The target is a GNAT family acetyltransferase from Eubacteriales.

Target sequence: MLSYKQQEVAYKSLIQILEDFDFGTDLEARITEWNPNKAMLGFPNSYNLAIRYLNYEKSGIDLIFNLDDEEGWNKVKIMNMDIDSKYQRTGLGRRLIELTIALSKAVGVKKICGQALDNEYNSSVGFYEKCGFEIKKQNTITMFCMIISETTTINR

Starting minibinder: DYLEDLILEVVKDEVVKYLANLDDRKLYIYYREYDDDDDGTKYVRIFVMLANDDDDDDIILVLDVTITDGKVTDVEEIQNFVVD

Predicted starting complex, target first:
Amino acid sequence: MLSYKQQEVAYKSLIQILEDFDFGTDLEARITEWNPNKAMLGFPNSYNLAIRYLNYEKSGIDLIFNLDDEEGWNKVKIMNMDIDSKYQRTGLGRRLIELTIALSKAVGVKKICGQALDNEYNSSVGFYEKCGFEIKKQNTITMFCMIISETTTINR
Amino acid sequence: DYLEDLILEVVKDEVVKYLANLDDRKLYIYYREYDDDDDGTKYVRIFVMLANDDDDDDIILVLDVTITDGKVTDVEEIQNFVVD
């Protein structure tokens, strides 16, 4: 849906937001992917954004930004977050969520959603709840979602 | 181009196992390529998703695929949300 020029303008904006974002001491991340979603069956108006920390075994987050014809950037889906086991419980995941919220607010996203891909050995639901997401469970599917407004903060 | 053909064939082979459980919902495929080792092996993670009328699409399968020399050499079902 975006022209190539419009994609470059969006990319530069995302880069600026990332560069201004305070990760804290000794943390640095970069955008490793920004492109139209190549979904083979559907997703014609969405864009992949991948962000990785520089030094933490490729720890990072994969996002899909949805572009609606009438509402603009209306939704972000968290497709994956992977924090290397050596660096878990050090705040890296929470900082990526805070960045995702900042990116979402800056471009006018109305909600951030995802699906917990938990198994018998790992659970992420508690993490997302602590980050301010609401949890919806239906059969085997567990979704997490956050509605974005100008007053919404991760600490509310 | 040829990567998307390989992905489509993998997804078809995996989805056919669950056709009775999927109803008439529209299928979506999202995938990510990972950096290869120096030996030219490529790793792809595939998310098979079903359309949801009013909510976000459901991820029903997560597959890790290994491709060597332009051929699929391994398919691993990482997650399955179709069957309890």

All structures and effects on binding described here are computed, not measured.

Round 1 makes the binder mutations F47->E and F81->I. F47, on strand 2, rests against target M79 and L117, while F81, in a loop, meets target L117 and T140. The pair is expected to reduce affinity sharply, and the starting design remains the template, the best design so far. No reliable pose emerges, plausibly because glutamate puts a charge against hydrophobic side chains.

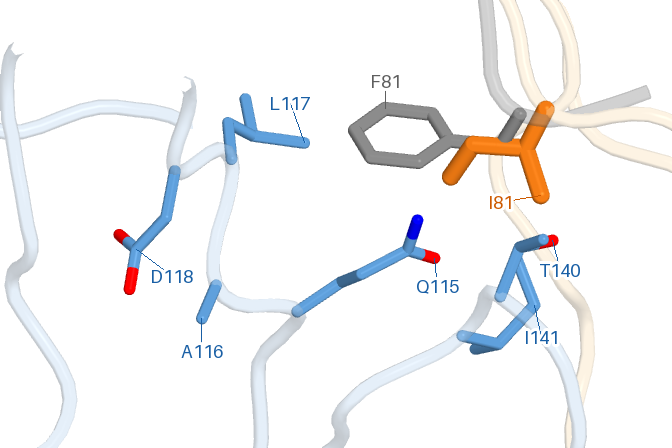
F81->I laid onto the template's pose, with the old side chain gray, the new one orange, and target residues including L117 and T140 blue. Throughout, dashed lines are the polar contacts of just the one model drawn; only those that persist from model to model count as bonds in the text.

Round 2 tries L8->F, R45->W and D84->G. L8, on the helix, touches target M40, while R45 and D84 graze target N80 and T140, respectively. A large reduction in affinity is expected. The binder cannot be placed with confidence, and the two bulky rings may be hard to accommodate.

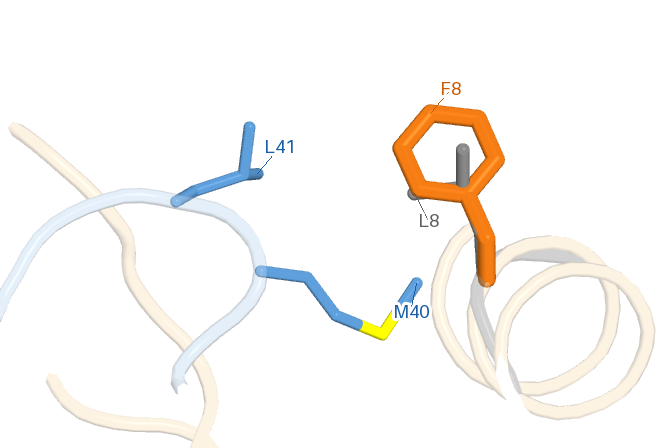
L8->F overlaid on the template's pose near target M40 and L41.

Round 3 combines Y30->D, R32->Y, I59->T and D84->F. On strand 1, Y30 covers target I64 and M79, and R32 forms salt bridges with target E33 and D62. I59 meets target Q115 and L117, and D84 is peripheral. These mutations are expected to reduce affinity greatly. The pose is uncertain, but removing a positive charge and adding a negative one near target D62 probably hurts.

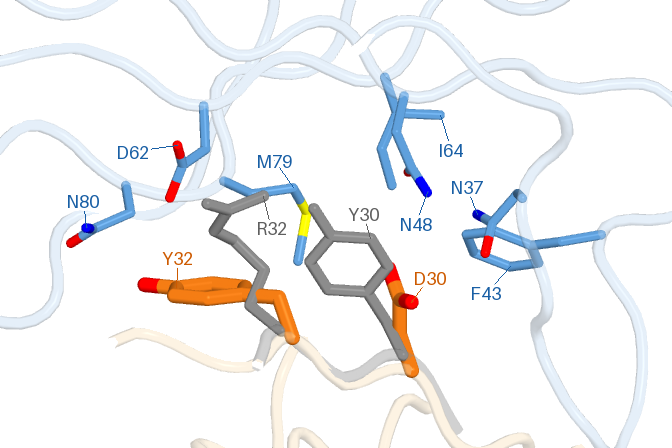
Y30->D and R32->Y overlaid on the template's pose near target D62, I64 and M79.

Round 4 brings L8->F, I29->V, F47->H and I59->Q. L8 and, faintly, I29 touch target M40, while F47 and I59 share target L117. Affinity is expected to fall steeply. There is no dependable pose, though two more polar side chains could be poor partners for that leucine.

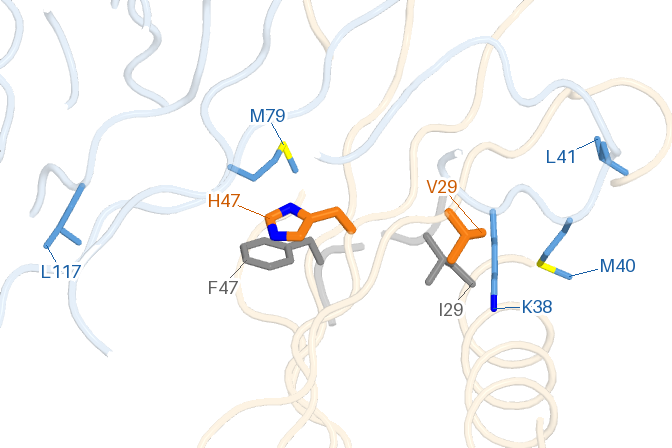
I29->V and F47->H with target M40, L41, M79 and L117.

Round 5 tests D35->P, in a loop, and R45->K, on strand 2. The old residues only brush target K58 and N80, respectively. This pair is expected to enhance affinity, and the variant becomes the template. P35 and K45 remain marginal, near target E57 and N80, but binder Y30 gains a hydrogen bond to target N48 and contact with target D62. The benefit may be indirect, perhaps from proline stiffening the loop.

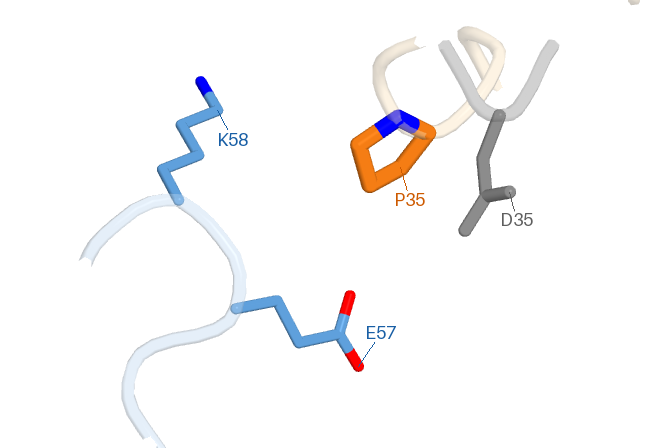
D35->P beside target E57 and K58.

Round 6 makes I7->V and D55->G. I7 leans on target M40, and D55 has a backbone hydrogen bond to target K75. Reduced affinity is expected. G55 keeps the bond, but V7 loses steady contact, and binder D56 leaves target M143. A shorter side chain and a more flexible strand could both contribute.

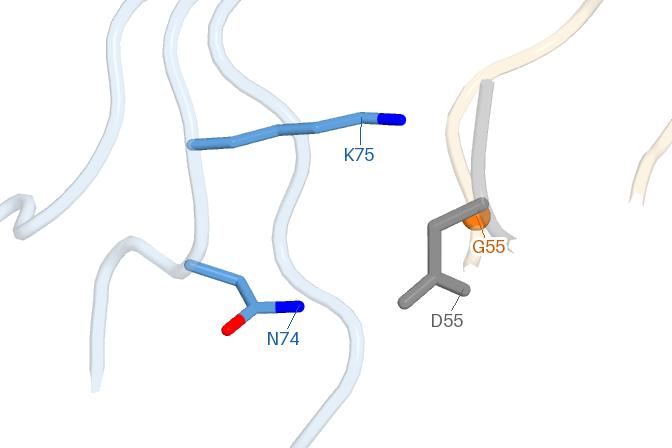
D55->G beside target N74 and K75.

Round 7 introduces I29->L, I59->V and F81->E. I29 contacts target M40 and L41, pairing backbones with the former. I59 meets target Q115 and L117, and F81 covers target L117 and T140. The set is expected to reduce affinity markedly. V59 preserves its contacts, but L29 retains only packing against target M40, and E81 merely skims target M81. Lost backbone pairing and hydrophobic cover are likely causes.

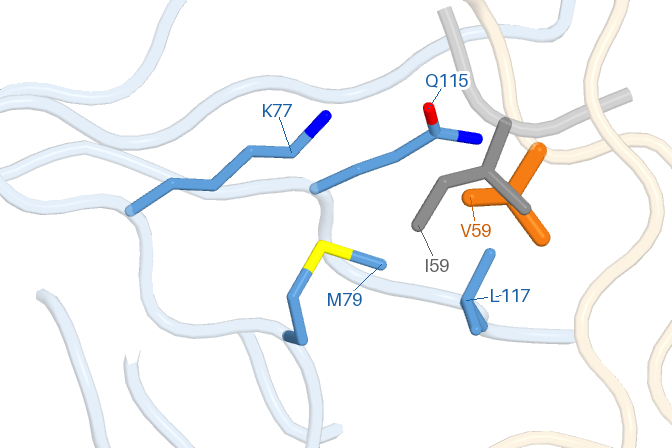
I59->V among target K77, M79, Q115 and L117.

Round 8 applies I29->E, Y30->L, Y31->R and Q79->E. I29 and Y31 make backbone hydrogen bonds to target M40 and K38, Y30 sits among target N48, D62, I64 and M79, and Q79 bonds to the backbone of target L117. Much lower affinity is expected. No convincing pose is found, possibly because three consecutive changes disrupt the fit of strand 1.

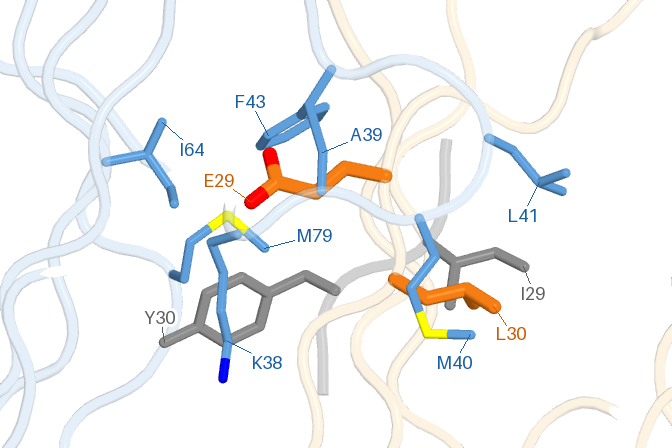
Y30->L and I29->E overlaid on the template's pose near target M40, L41, I64 and M79.

Round 9 pairs Y31->L with F81->W. Y31 has its backbone bond to target K38, and F81 lies on target L117 and T140. Together they are expected to reduce affinity substantially. L31 shifts to target M40, and W81 adds contact with target I141 and a bond to the target's T140 backbone. The lost hydrogen bonds, from position 31 to target K38 and from Y30 to target N48, may outweigh these gains.

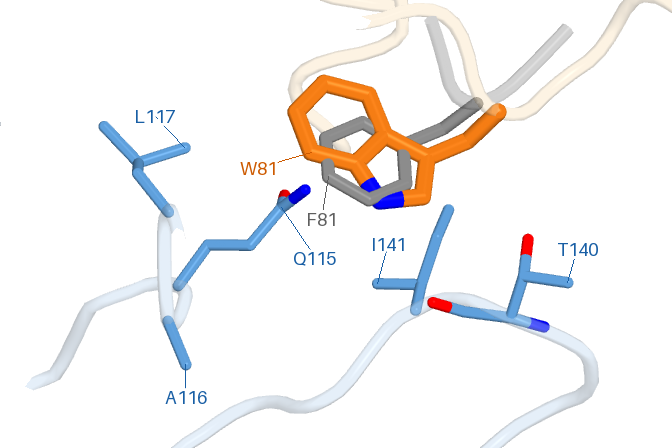
F81->W with target L117, T140 and I141.

Round 10 makes E9->Q, D57->Q, Q79->Y and F81->L. E9 has no steady partner, D57 makes a backbone bond to target K77, and Q79 and F81 share target L117. Enhanced affinity is expected, and all four enter the template. Q57 adds contact with target F43, Y79 lies on target L117 and bonds to target Q115, and L81 meets target T140 and I141. Binder D56 also gains a salt bridge to target K77. Tyrosine may replace the aromatic cover that F81 supplied, though no mutation is isolated.

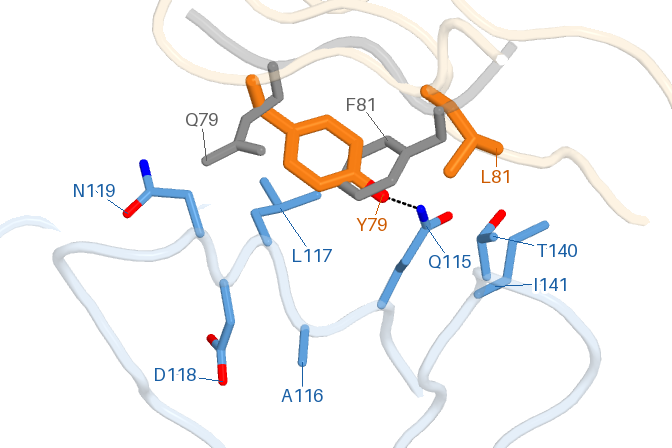
Q79->Y and F81->L with target Q115, L117, T140 and I141.

Round 11 tries D56->R and L81->Y. D56, on strand 3, forms salt bridges with target K75 and K77, and L81 touches target T140 and I141. The expected effect is reduced affinity. R56 turns to target Q138 and M143, while Y81 keeps its packing and bonds to the backbone of target N139. Reversing the charge beside two lysines is the likeliest cost.

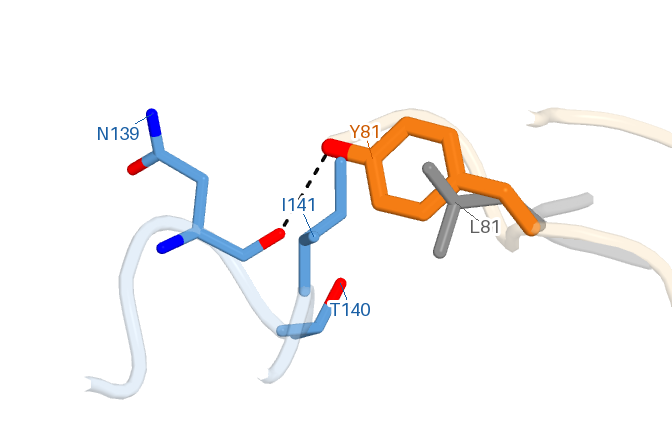
L81->Y beside target N139, T140 and I141.

Round 12 combines I29->V, K45->R and D56->V. I29 touches target L41, K45 touches target N80, and D56 holds the two target lysines. This variant is expected to reduce affinity. V29 pairs backbones with target L41, and R45 bonds to target N80 and D82, but V56 has no steady contact. Again, losing the aspartate's salt bridges may be decisive.

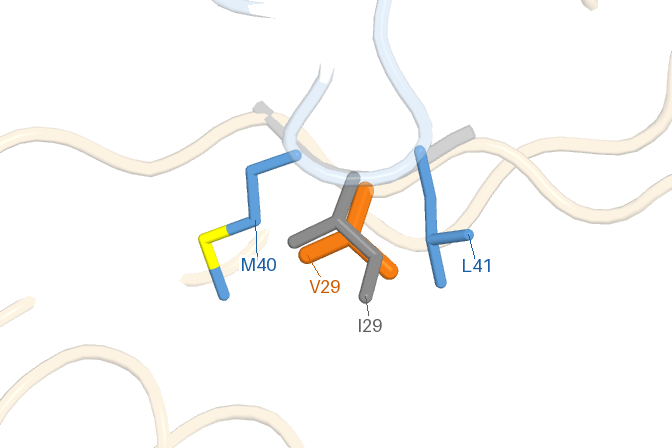
I29->V beside target M40 and L41.

Round 13 introduces E4->D, Y28->F, I29->Q and L81->Y. E4 makes no lasting contact, Y28 rests on target F43 and P44, I29 on target L41, and L81 on target T140 and I141. Affinity is expected to drop severely. Without a trustworthy pose the cause is unclear, although polar glutamine may suit target L41 poorly.

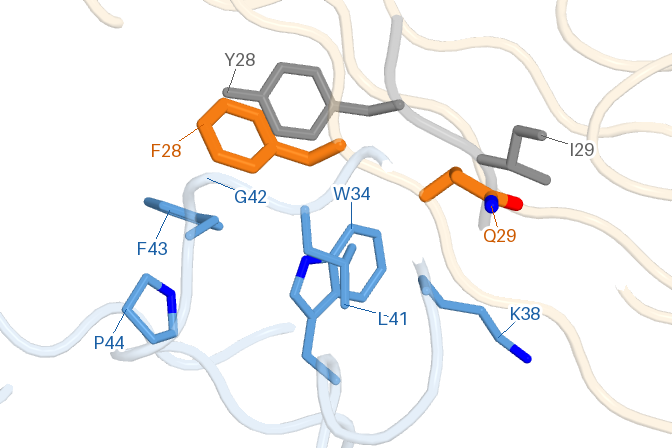
Y28->F and I29->Q with target L41, G42, F43 and P44.

Round 14 tests K17->D, Y30->F, Q57->E and K71->V. Neither lysine steadily engages the target, Y30 covers target I64 and M79, and Q57 meets target F43 and K77. Affinity is expected to stay about the same, so the template stands. F30 adds target A39 and D62, and E57 forms a salt bridge with target K77. Lost packing against target N80 and T140 may offset this.

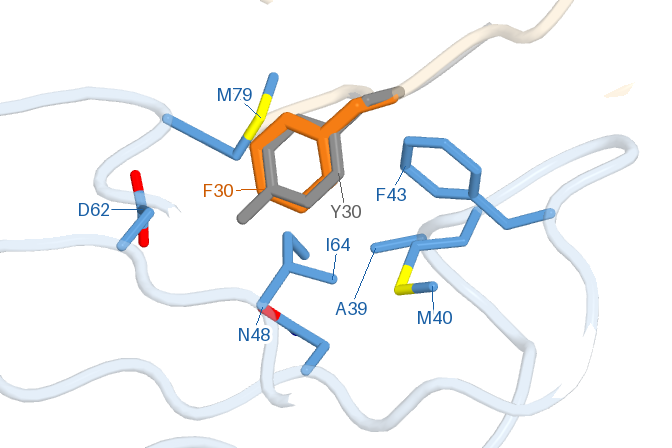
Y30->F among target A39, F43, D62, I64 and M79.

Round 15 makes D24->G, Y30->F and D84->Q. Both loop aspartates lack steady contacts, and Y30 lies on target I64 and M79. Little change in affinity is expected, and the template is retained. F30 additionally reaches target A39, N48 and D62, while binder K45 loses its packing on target N80. The tyrosine hydroxyl appears dispensable.

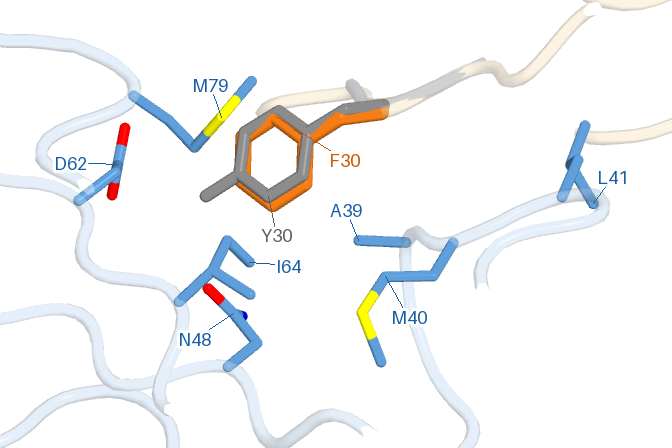
Y30->F among target A39, N48, D62, I64 and M79.

Round 16 combines Y30->F, M49->L and I78->L. Y30 covers target I64 and M79, M49 on strand 2 meets target F43 and M79, and I78 grazes target N119. The trio is expected to enhance affinity and is carried forward. F30 adds target A39 and M40, while both leucines keep the old partners. Binder I29 and Y31 gain backbone pairing with target L41 and A39, and K45 replaces Y34 in bonding to target N80. Since Y30->F brought no net gain in two other combinations, the leucines may help seat the sheet.

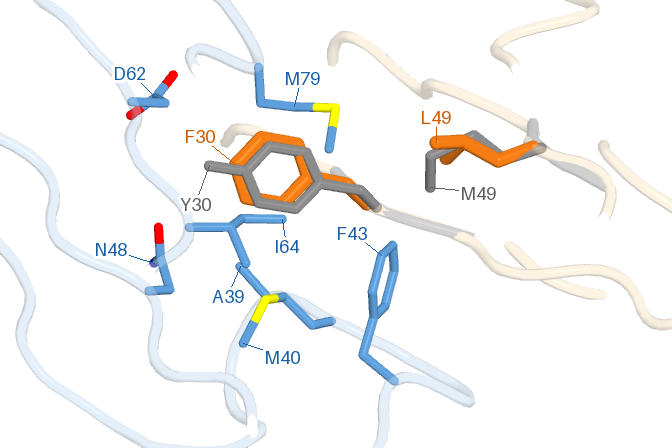
Y30->F and M49->L with target A39, M40, F43, I64 and M79.

The best design is that of round 16, carrying E9->Q, Y30->F, D35->P, R45->K, M49->L, D57->Q, I78->L, Q79->Y and F81->L. Its interface is confidently predicted, and its affinity is expected to be far higher than at the start.

Final sequence: DYLEDLILQVVKDEVVKYLANLDDRKLYIFYREYPDDDDGTKYVKIFVLLANDDDDQDIILVLDVTITDGKVTDVEELYNLVVD

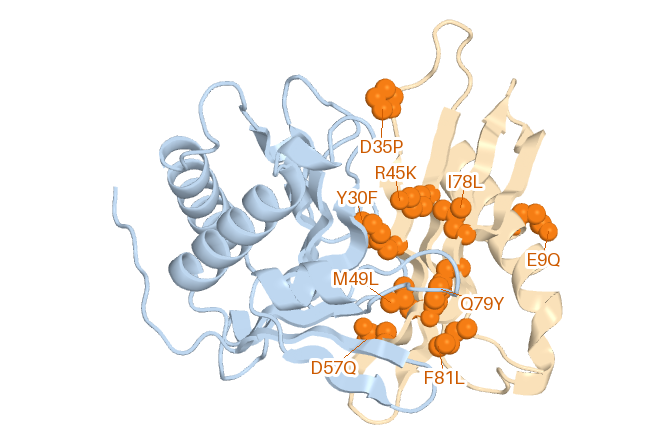
The final complex, with the target pale blue, the binder pale orange and the mutated side chains as orange spheres.

The predictions favor a binder sheet whose first strand pairs with the target backbone at A39 and L41, with isoleucine at 29 and aromatic rings at 28, 30 and 31. Hydrophobic residues at binder 30, 47, 49 and 59 cover target F43, I64, M79 and L117, and tyrosine at 79 with leucine at 81 extends that cover to target I141. Complementary charges surround this core: binder R32 faces target E33 and D62, binder K45 faces target D82, and binder D56 faces target K75 and K77. Because mutations always came in groups, single-position preferences remain inferences. Still, the predictions disfavor charged or more polar replacements at binder 29, 30, 47 and 59, glutamate or larger rings at 81, and losing the acid at 56.